Interviewer: The target is a bacterial YybH family protein.

Target sequence: MDSIDTLADAYALAVYEKDEAAFLSLYDMDVLVFDAWGPWSYEGRDAWAAMVRDWFASLGEERVKVTFTPEKSLVGDDWAVWCATTRYAAVAPSGEELRALENRTSWSLRRRDGRWRIVHEHSSGPADFETLKVTLHRP

Starting nanobody sequence: QVQLQESGGGLVQPGGSLRLSCAASGSSIRYAALGWYRQAPGKQRELVAAISSVGNTDYADSVKGRFTISRDNAKNTVYLQMNSLKPEDTAVYYCTALYPYSLKEYWGQGTQVTVSS

Predicted complex (target, then binder):
């Protein structure tokens, strides 16, 4: 039986290892993703997988270290909402941090067969109303 | 690892046209933001045109109405159509790609464009 905390740890590990299969196993087959970047939405795990594949392929020898700072959760028996500030840090093979950004992540989670999976992910940074530029660091 | 290779540069008369191409390998450009920069001798590198993964474009004031950026995701290629060329457009032109969450901008080797009478 996994927990929501272990889901966040599995997310971070899968990204660091560039393990596409492990990463996508966290998502429901019919997931809806409103990502901070790119198209309006990704509908279904296959559409999201295409972005993830391109992302991991683009990293070369660098890795991304993901850190969640939990903000709020509402947990029922088989549904949950989980929200965090998410930090993505590019690291060199030496382990040196090169660059980082932050956004806000909300997960809608469903529990089936003892496993929590992401059925909806929304990530964003706040946009300035006048300039439409996005803030990528938590103040 | 992403690699970008420009082509289509050369010598052209003022008022002429050129089309630059940039072929990407190592990853699909589908979700990347793409751009063209140029650098003339003795000058700083400047953004010429950009196109987002969803097709939104932006241009330097000096090229608006004359240059058009486009992308063909199926061919993994970004283009710069340059019309009404001026001697001031003479520069090395570089294509770029920026991927979500990679936090890294990839650069091509550059292609020379020379506009002279």
């Amino acid at each position: 039986m996994d927990s929501i905390d272990t889901l966040a740890d599995a997310y971070a590990l899968a990204v660091y290892e560039k393990d596409e299969a492990a990463f996508l196993s966290l998502y429901d087959m019919d997931v809806l993703v409103f990502d901070a970047w790119g198209p309006w939405s990704y509908e279904g795990r296959d559409a999201w997988a295409a972005m993830v594949r391109d992302w991991f392929a683009s990293l070369g020898e660098e890795r991304v270290k993901v850190t969640f700072t939990p903000e709020k959760s509402l947990v029922g028996d088989d549904w949950a909402v989980w929200c965090a500030t998410t930090r993505y840090a590019a690291v060199a093979p030496s382990g040196e941090e090169l660059r980082a950004l932050e956004n806000r992540t909300s997960w809608s989670l469903r529990r089936r067969d003892g496993r929590w999976r992401i059925v909806h992910e929304h990530s964003s940074g706040p946009a300035d109303f006048e300039t439409l530029k996005v803030t990528l660091h938590r103040p | 690892q992403v690699q970008l290779q420009e082509s289509g540069g050369g010598l052209v008369q003022p008022g002429g046209s050129l089309r630059l191409s940039c072929a990407a390998s190592g990853s699909s450009i589908r979700y990347a933001a793409l751009g063209w920069y140029r650098q003339a001798p003795g000058k700083q590198r400047e953004l010429v045109a950009a196109i987002s993964s969803v097709g939104n474009t932006d241009y330097a004031d000096s090229v608006k109405g004359r240059f058009t950026i486009s992308r063909d995701n199926a061919k993994n290629t970004v283009y710069l159509q340059m019309n009404s060329l001026k001697p001031e457009d003479t520069a090395v032109y570089y294509c770029t790609a920026l991927y979500p969450y990679s936090l890294k901008e990839y650069w091509g080797q550059g292609t020379q464009v020379t506009v002279s009478s």

Designer: All the structures and outcomes here are model predictions, and none has been tested by experiment.

Interviewer: The binder's P100 rests against target W37, while its K104 forms a salt bridge with target E62 and touches target R99. Does P100Y+K104R make this binder stickier?

Designer: No, it is predicted to be less sticky. Y100 still meets target W37, and R104 pairs with target E61 and E62 but leaves target R99. The extra salt bridge makes the decline hard to explain from contacts. Proline's rigidity may help shape this loop, CDR3, though either mutation could be responsible.

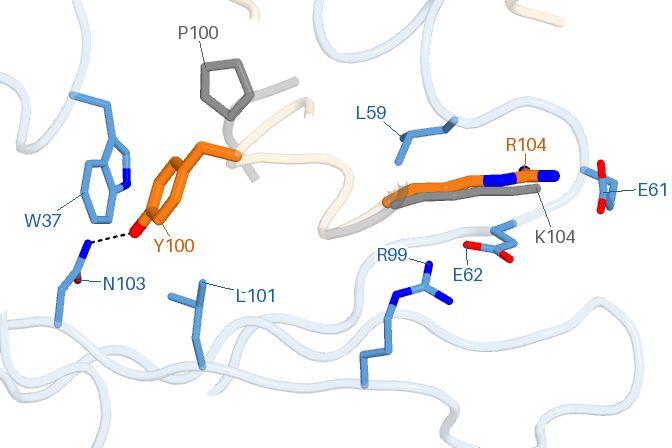
P100Y+K104R, with old side chains gray, new ones orange, and target residues including W37, E61, E62 and R99 blue. The close-ups each come from a single predicted structure, whose polar contacts are dashed; the text counts only contacts that most of the models share.

Interviewer: Back on the starting design, L103 lies along target R99, A100 and L101, with a backbone hydrogen bond to that R99, and K104 pairs with target E62. Judge L103F+K104D: does binding drop?

Designer: Yes, predicted binding drops sharply. The binder has no reliable placement, so there are no new contacts to read. Aspartate may be repelled by target E62, but I can't separate that from the added bulk of phenylalanine.

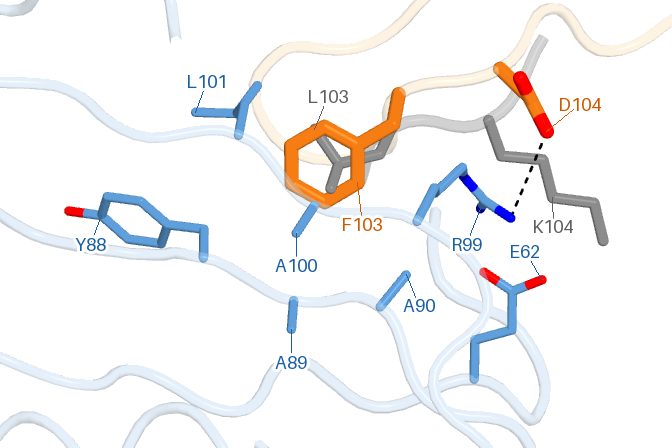
L103F+K104D with target E62, Y88, R99 and L101.

Interviewer: The binder's Y99 touches target S58, and L103 lines the target strand from R99 to L101. Your verdict on Y99R+L103E: a help, a hindrance, or neither?

Designer: A major hindrance in the prediction, again with no dependable bound arrangement. Both mutations put charges where uncharged side chains meet the target, and shedding the water around them may be costly.

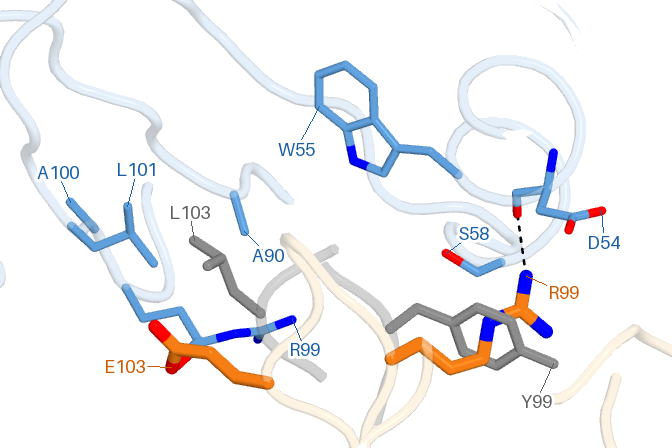
Y99R+L103E with target D54, S58, R99 and L101.

Interviewer: In CDR1, S27 hydrogen-bonds to the backbone of target D54 and touches target A57 and S58. Does S27A make the binder stickier?

Designer: No, it is modelled as about equally sticky. Alanine keeps the contacts with target A57 and S58 without the hydrogen bond, suggesting that bond contributes little. The starting sequence remains the working design.

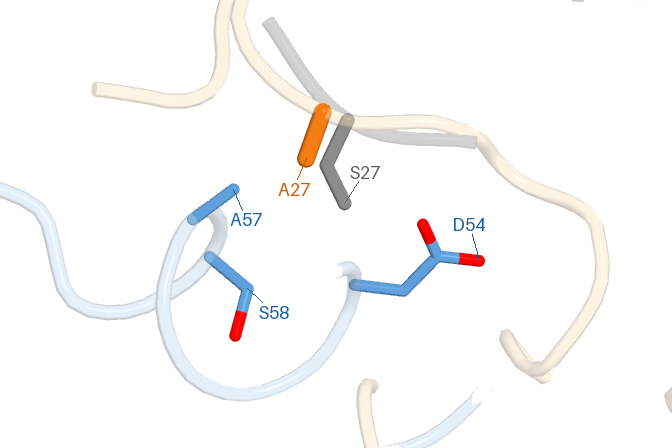
S27A with target D54, A57 and S58.

Interviewer: The binder's Y101 hydrogen-bonds to target D35 and sits among target W37, M51, W55 and Y88, while L103 follows the strand at target R99. Judge Y101H+L103W: does binding drop?

Designer: No, predicted binding holds steady, and neither mutation is kept. H101 retains the bond to target D35 and most of its neighbours but loses target Y88, which W103 now reaches. One change may offset the other, or both may be harmless.

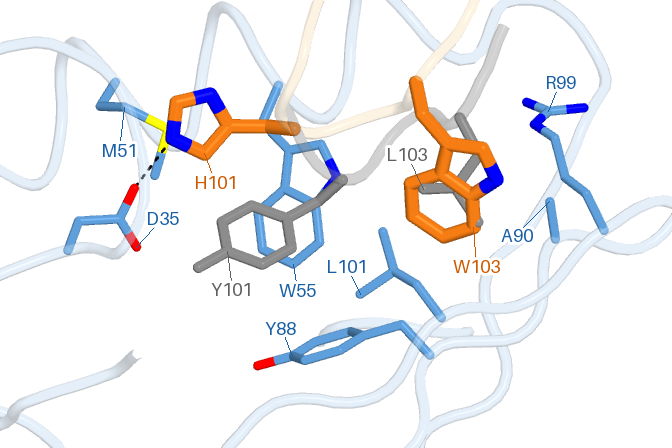
Y101H+L103W with target D35, M51, W55, Y88 and R99.

Interviewer: The binder's Y99 leans on target S58. What is your verdict on Y99W?

Designer: A predicted help, and it enters the working design. Tryptophan keeps target S58 and also reaches target D54, a turn away on the same helix. The larger ring probably covers more of that helical face.

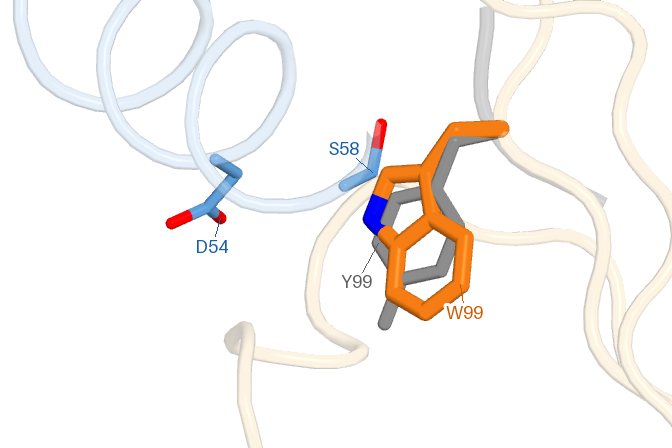
Y99W with target D54 and S58.

Interviewer: In CDR1, Y31 nestles against target P39, Y42, A50, M51 and D54. Does Y31R make the binder stickier?

Designer: No, it is predicted to be far less sticky. Arginine forms a salt bridge with target D54 and keeps target M51, but gives up target P39, Y42 and A50. This largely nonpolar patch seems to need the ring's broad surface more than a charge pair.

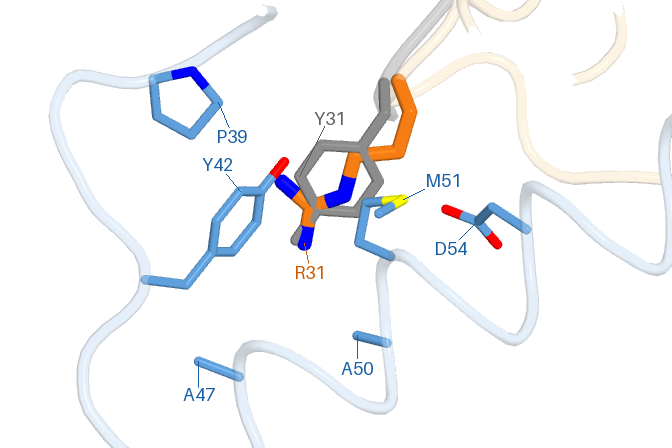
Y31R with target P39, Y42, A50, M51 and D54.

Interviewer: V54, in CDR2, touches target P39, and L103 still lies along target R99, A100 and L101. Judge V54E+L103G: does binding drop?

Designer: No, computed binding climbs, and both mutations are carried forward. E54 meets target G38 and P39, while G103 keeps only the backbone hydrogen bond to target R99. The contacts don't readily explain the gain. Glutamate may suit a partly wet edge, or glycine may let CDR3 relax, but this variant can't apportion the credit.

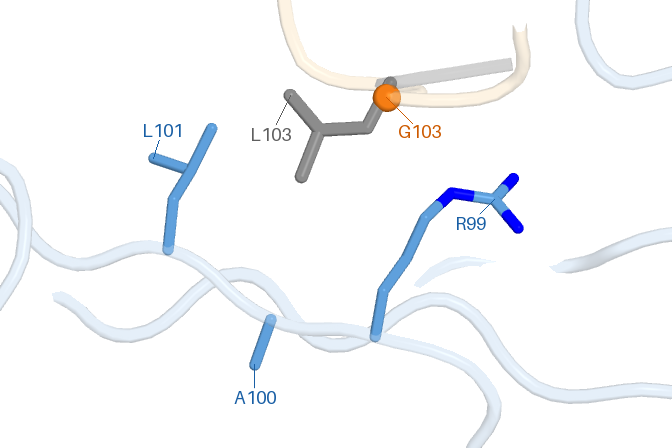
L103G with target R99, A100 and L101.

Interviewer: Now E54 lies against target G38 and P39, and W99 against target D54 and S58. Is E54V+W99M a help, a hindrance, or neither?

Designer: A large predicted hindrance. Valine keeps the same loop contacts, but methionine loses target D54, and the binder's S27 and S28 lose their hydrogen bonds to that residue too. A looser hold on the helix is a plausible cause, though removing glutamate may contribute.

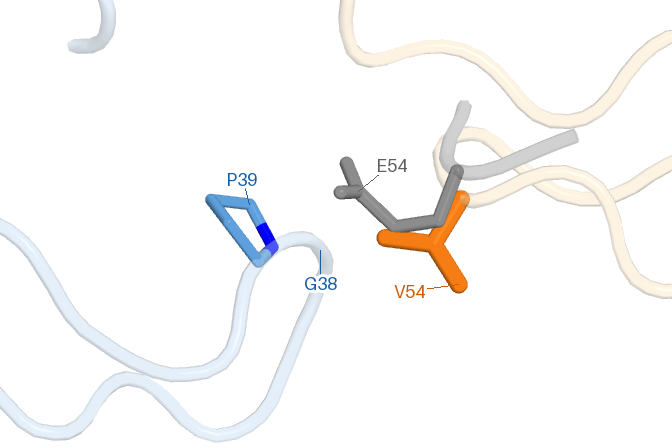
E54V with target G38 and P39.

Interviewer: The binder's Y106 hydrogen-bonds to the backbone of target S58. Does Y106L make it stickier?

Designer: No, less sticky by prediction. Leucine only grazes target S58, and the binder's Y101 loses contact with target M51. Leucine is shorter and has no hydroxyl, so the missing reach and hydrogen bond probably account for the loss.

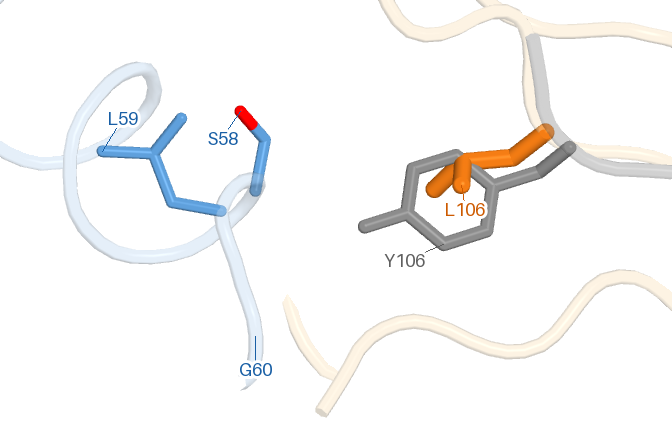
Y106L with target S58, L59 and G60.

Interviewer: Take the binder's E54 alone, beside target G38 and P39. Judge E54L: does binding drop?

Designer: Yes, modelled binding drops. Leucine touches the same residues, while the binder's S28 loses its hydrogen bond to target D54. The local contacts don't explain it, but a charged, well-hydrated side chain may suit this spot better than a greasy one.

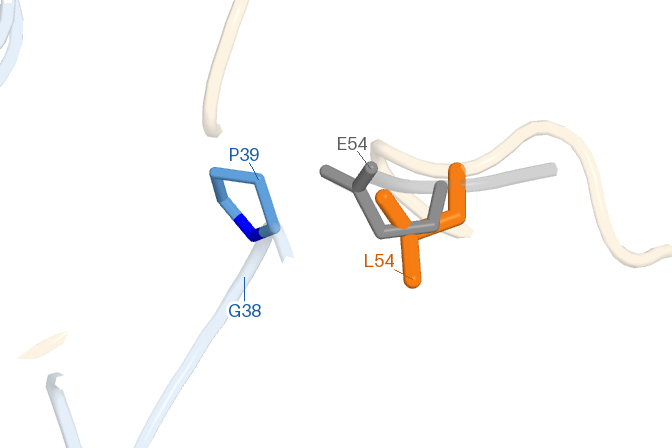
E54L with target G38 and P39.

Interviewer: The binder's G103 makes a backbone hydrogen bond to target R99. Could you give me your verdict on G103S?

Designer: Neither help nor hindrance in the prediction, so glycine stays. Serine merely brushes target R99, without the hydrogen bond. That bond appears dispensable here, and a small side chain seems tolerable.

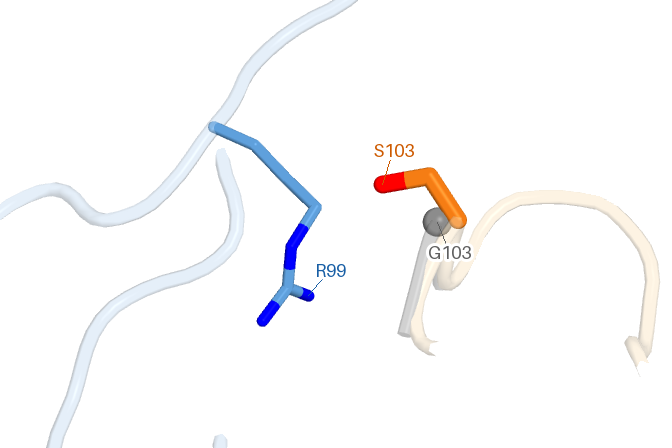
G103S with target R99.

Interviewer: With E54 on target G38 and P39, and W99 on target D54 and S58, does E54I+W99K make the binder stickier?

Designer: No, it is computed to be much less sticky. Isoleucine touches only target G38. Lysine keeps target S58 and forms a salt bridge with target D54, while CDR1's hydrogen bonds to that aspartate rearrange. The new charge pair apparently can't make up for losing both the broad ring and the glutamate.

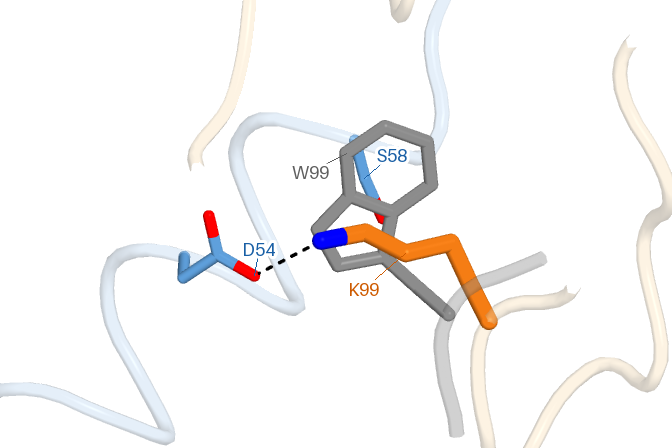
W99K with target D54 and S58.

Interviewer: The binder's S28 hydrogen-bonds to target D54. Judge S28H: does binding drop?

Designer: No, it is expected to hold steady, and serine stays. Histidine rests against target D54 without the hydrogen bond, perhaps trading one modest interaction for another.

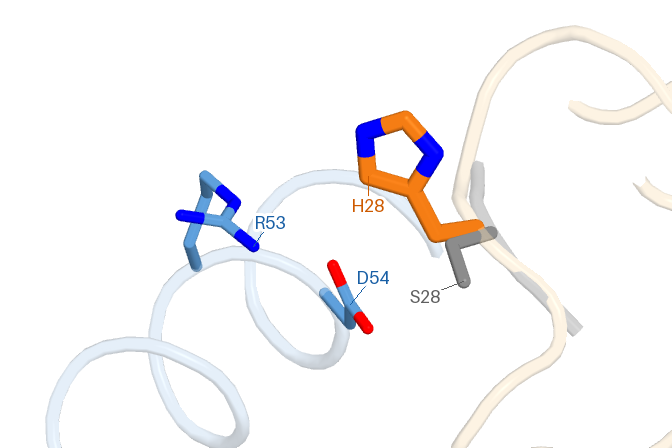
S28H with target R53 and D54.

Interviewer: S28 bonds to target D54, and Y106 to the backbone of target S58. Your verdict on S28A+Y106L?

Designer: A hindrance to predicted binding. Alanine scarcely reaches target D54, and leucine makes no lasting contact with the target. Y106L is unfavorable by itself, so it may explain the decline without much contribution from S28A.

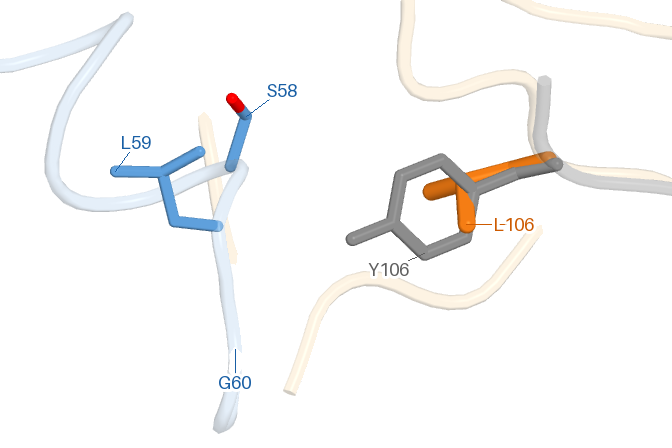
Y106L with target S58, L59 and G60.

Interviewer: In CDR2, S53 just skims target G38, and in CDR3, G103 has its backbone bond to target R99. Does S53K+G103N make the binder stickier?

Designer: No, far less sticky in the prediction, which gives no trustworthy placement on the target. Both mutations enlarge small residues near the interface, so crowding is possible, but there are no contacts to confirm it or to single out either change.

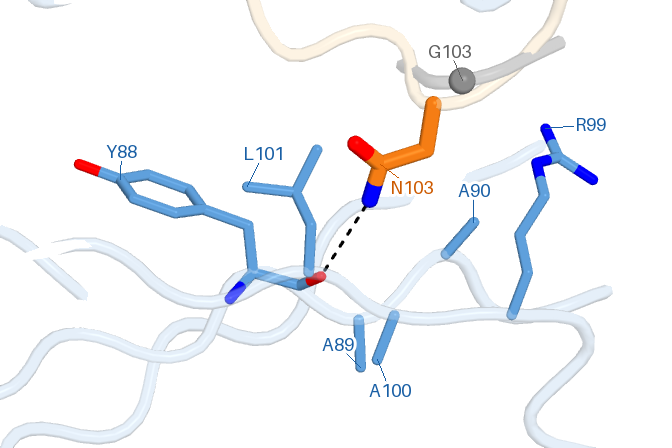
G103N with target Y88, A90, R99 and L101.

Interviewer: The binder's L98 has no consistent contact with the target, and S102 makes a backbone hydrogen bond to target R99. Judge L98R+S102L: does binding drop?

Designer: No, predicted binding climbs, and both mutations join the working design. L102 keeps the backbone bond and spreads across target Y88, A89, A90, R99, A100 and L101. Nearby, the binder's Y101 gains a backbone hydrogen bond to target W55, and K104 gains one to target S58. Leucine plausibly fills a nonpolar patch on these strands and settles the loop. R98 still makes no regular target contact, but it could act indirectly, so the credit belongs to the pair.

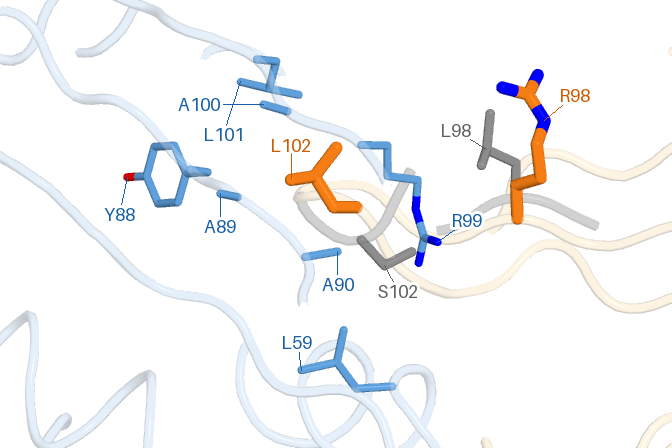
L98R+S102L with target Y88, A89, A90, R99, A100 and L101.

Interviewer: Which design is best overall?

Designer: The one carrying V54E+L98R+Y99W+S102L+L103G. It is predicted to bind far better than the start, and its interface is modelled with confidence.

Final sequence: QVQLQESGGGLVQPGGSLRLSCAASGSSIRYAALGWYRQAPGKQRELVAAISSEGNTDYADSVKGRFTISRDNAKNTVYLQMNSLKPEDTAVYYCTARWPYLGKEYWGQGTQVTVSS

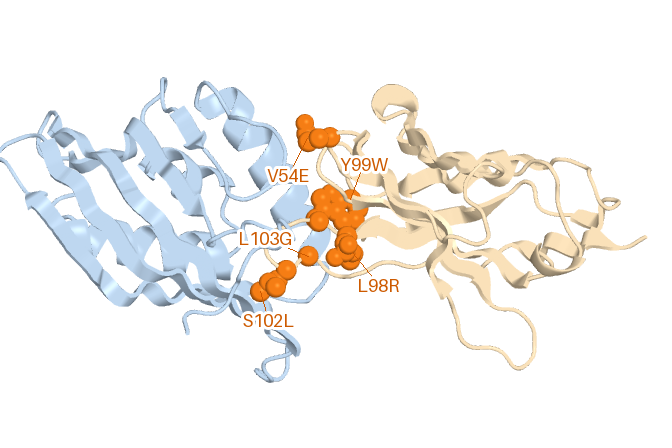
The whole final complex, with the target pale blue, the binder pale orange, and side chains that differ from the start as orange spheres.

Interviewer: So what does this target want from a binder?

Designer: The predictions favor aromatic rings against the target helix that carries M51, D54, W55 and S58. On the binder, that means tyrosine at 31, tryptophan at 99, and tyrosine at 106 to bond with the target backbone. Position 101 suits a ring that can hydrogen-bond to target D35: tyrosine, or histidine when paired with W103.

Against the target strands, they favor leucine at binder position 102, seen only together with R98. Position 103 can be as small as glycine or serine. Beside target G38 and P39, binder position 54 does better with glutamate than with leucine, and variants that swap in valine or isoleucine point the same way. P100 and K104 are best retained, though that evidence comes from paired mutations. The hydrogen bonds from the binder's S27 and S28 each look expendable.

The predictions argue against trading a ring for a salt bridge to target D54, or shortening binder position 106 to leucine. Less certainly, they also argue against an acid at 104 near target E62, and against enlarging 53 and 103 together. Broad, well-fitted contact seems to count for more here than additional charge pairs.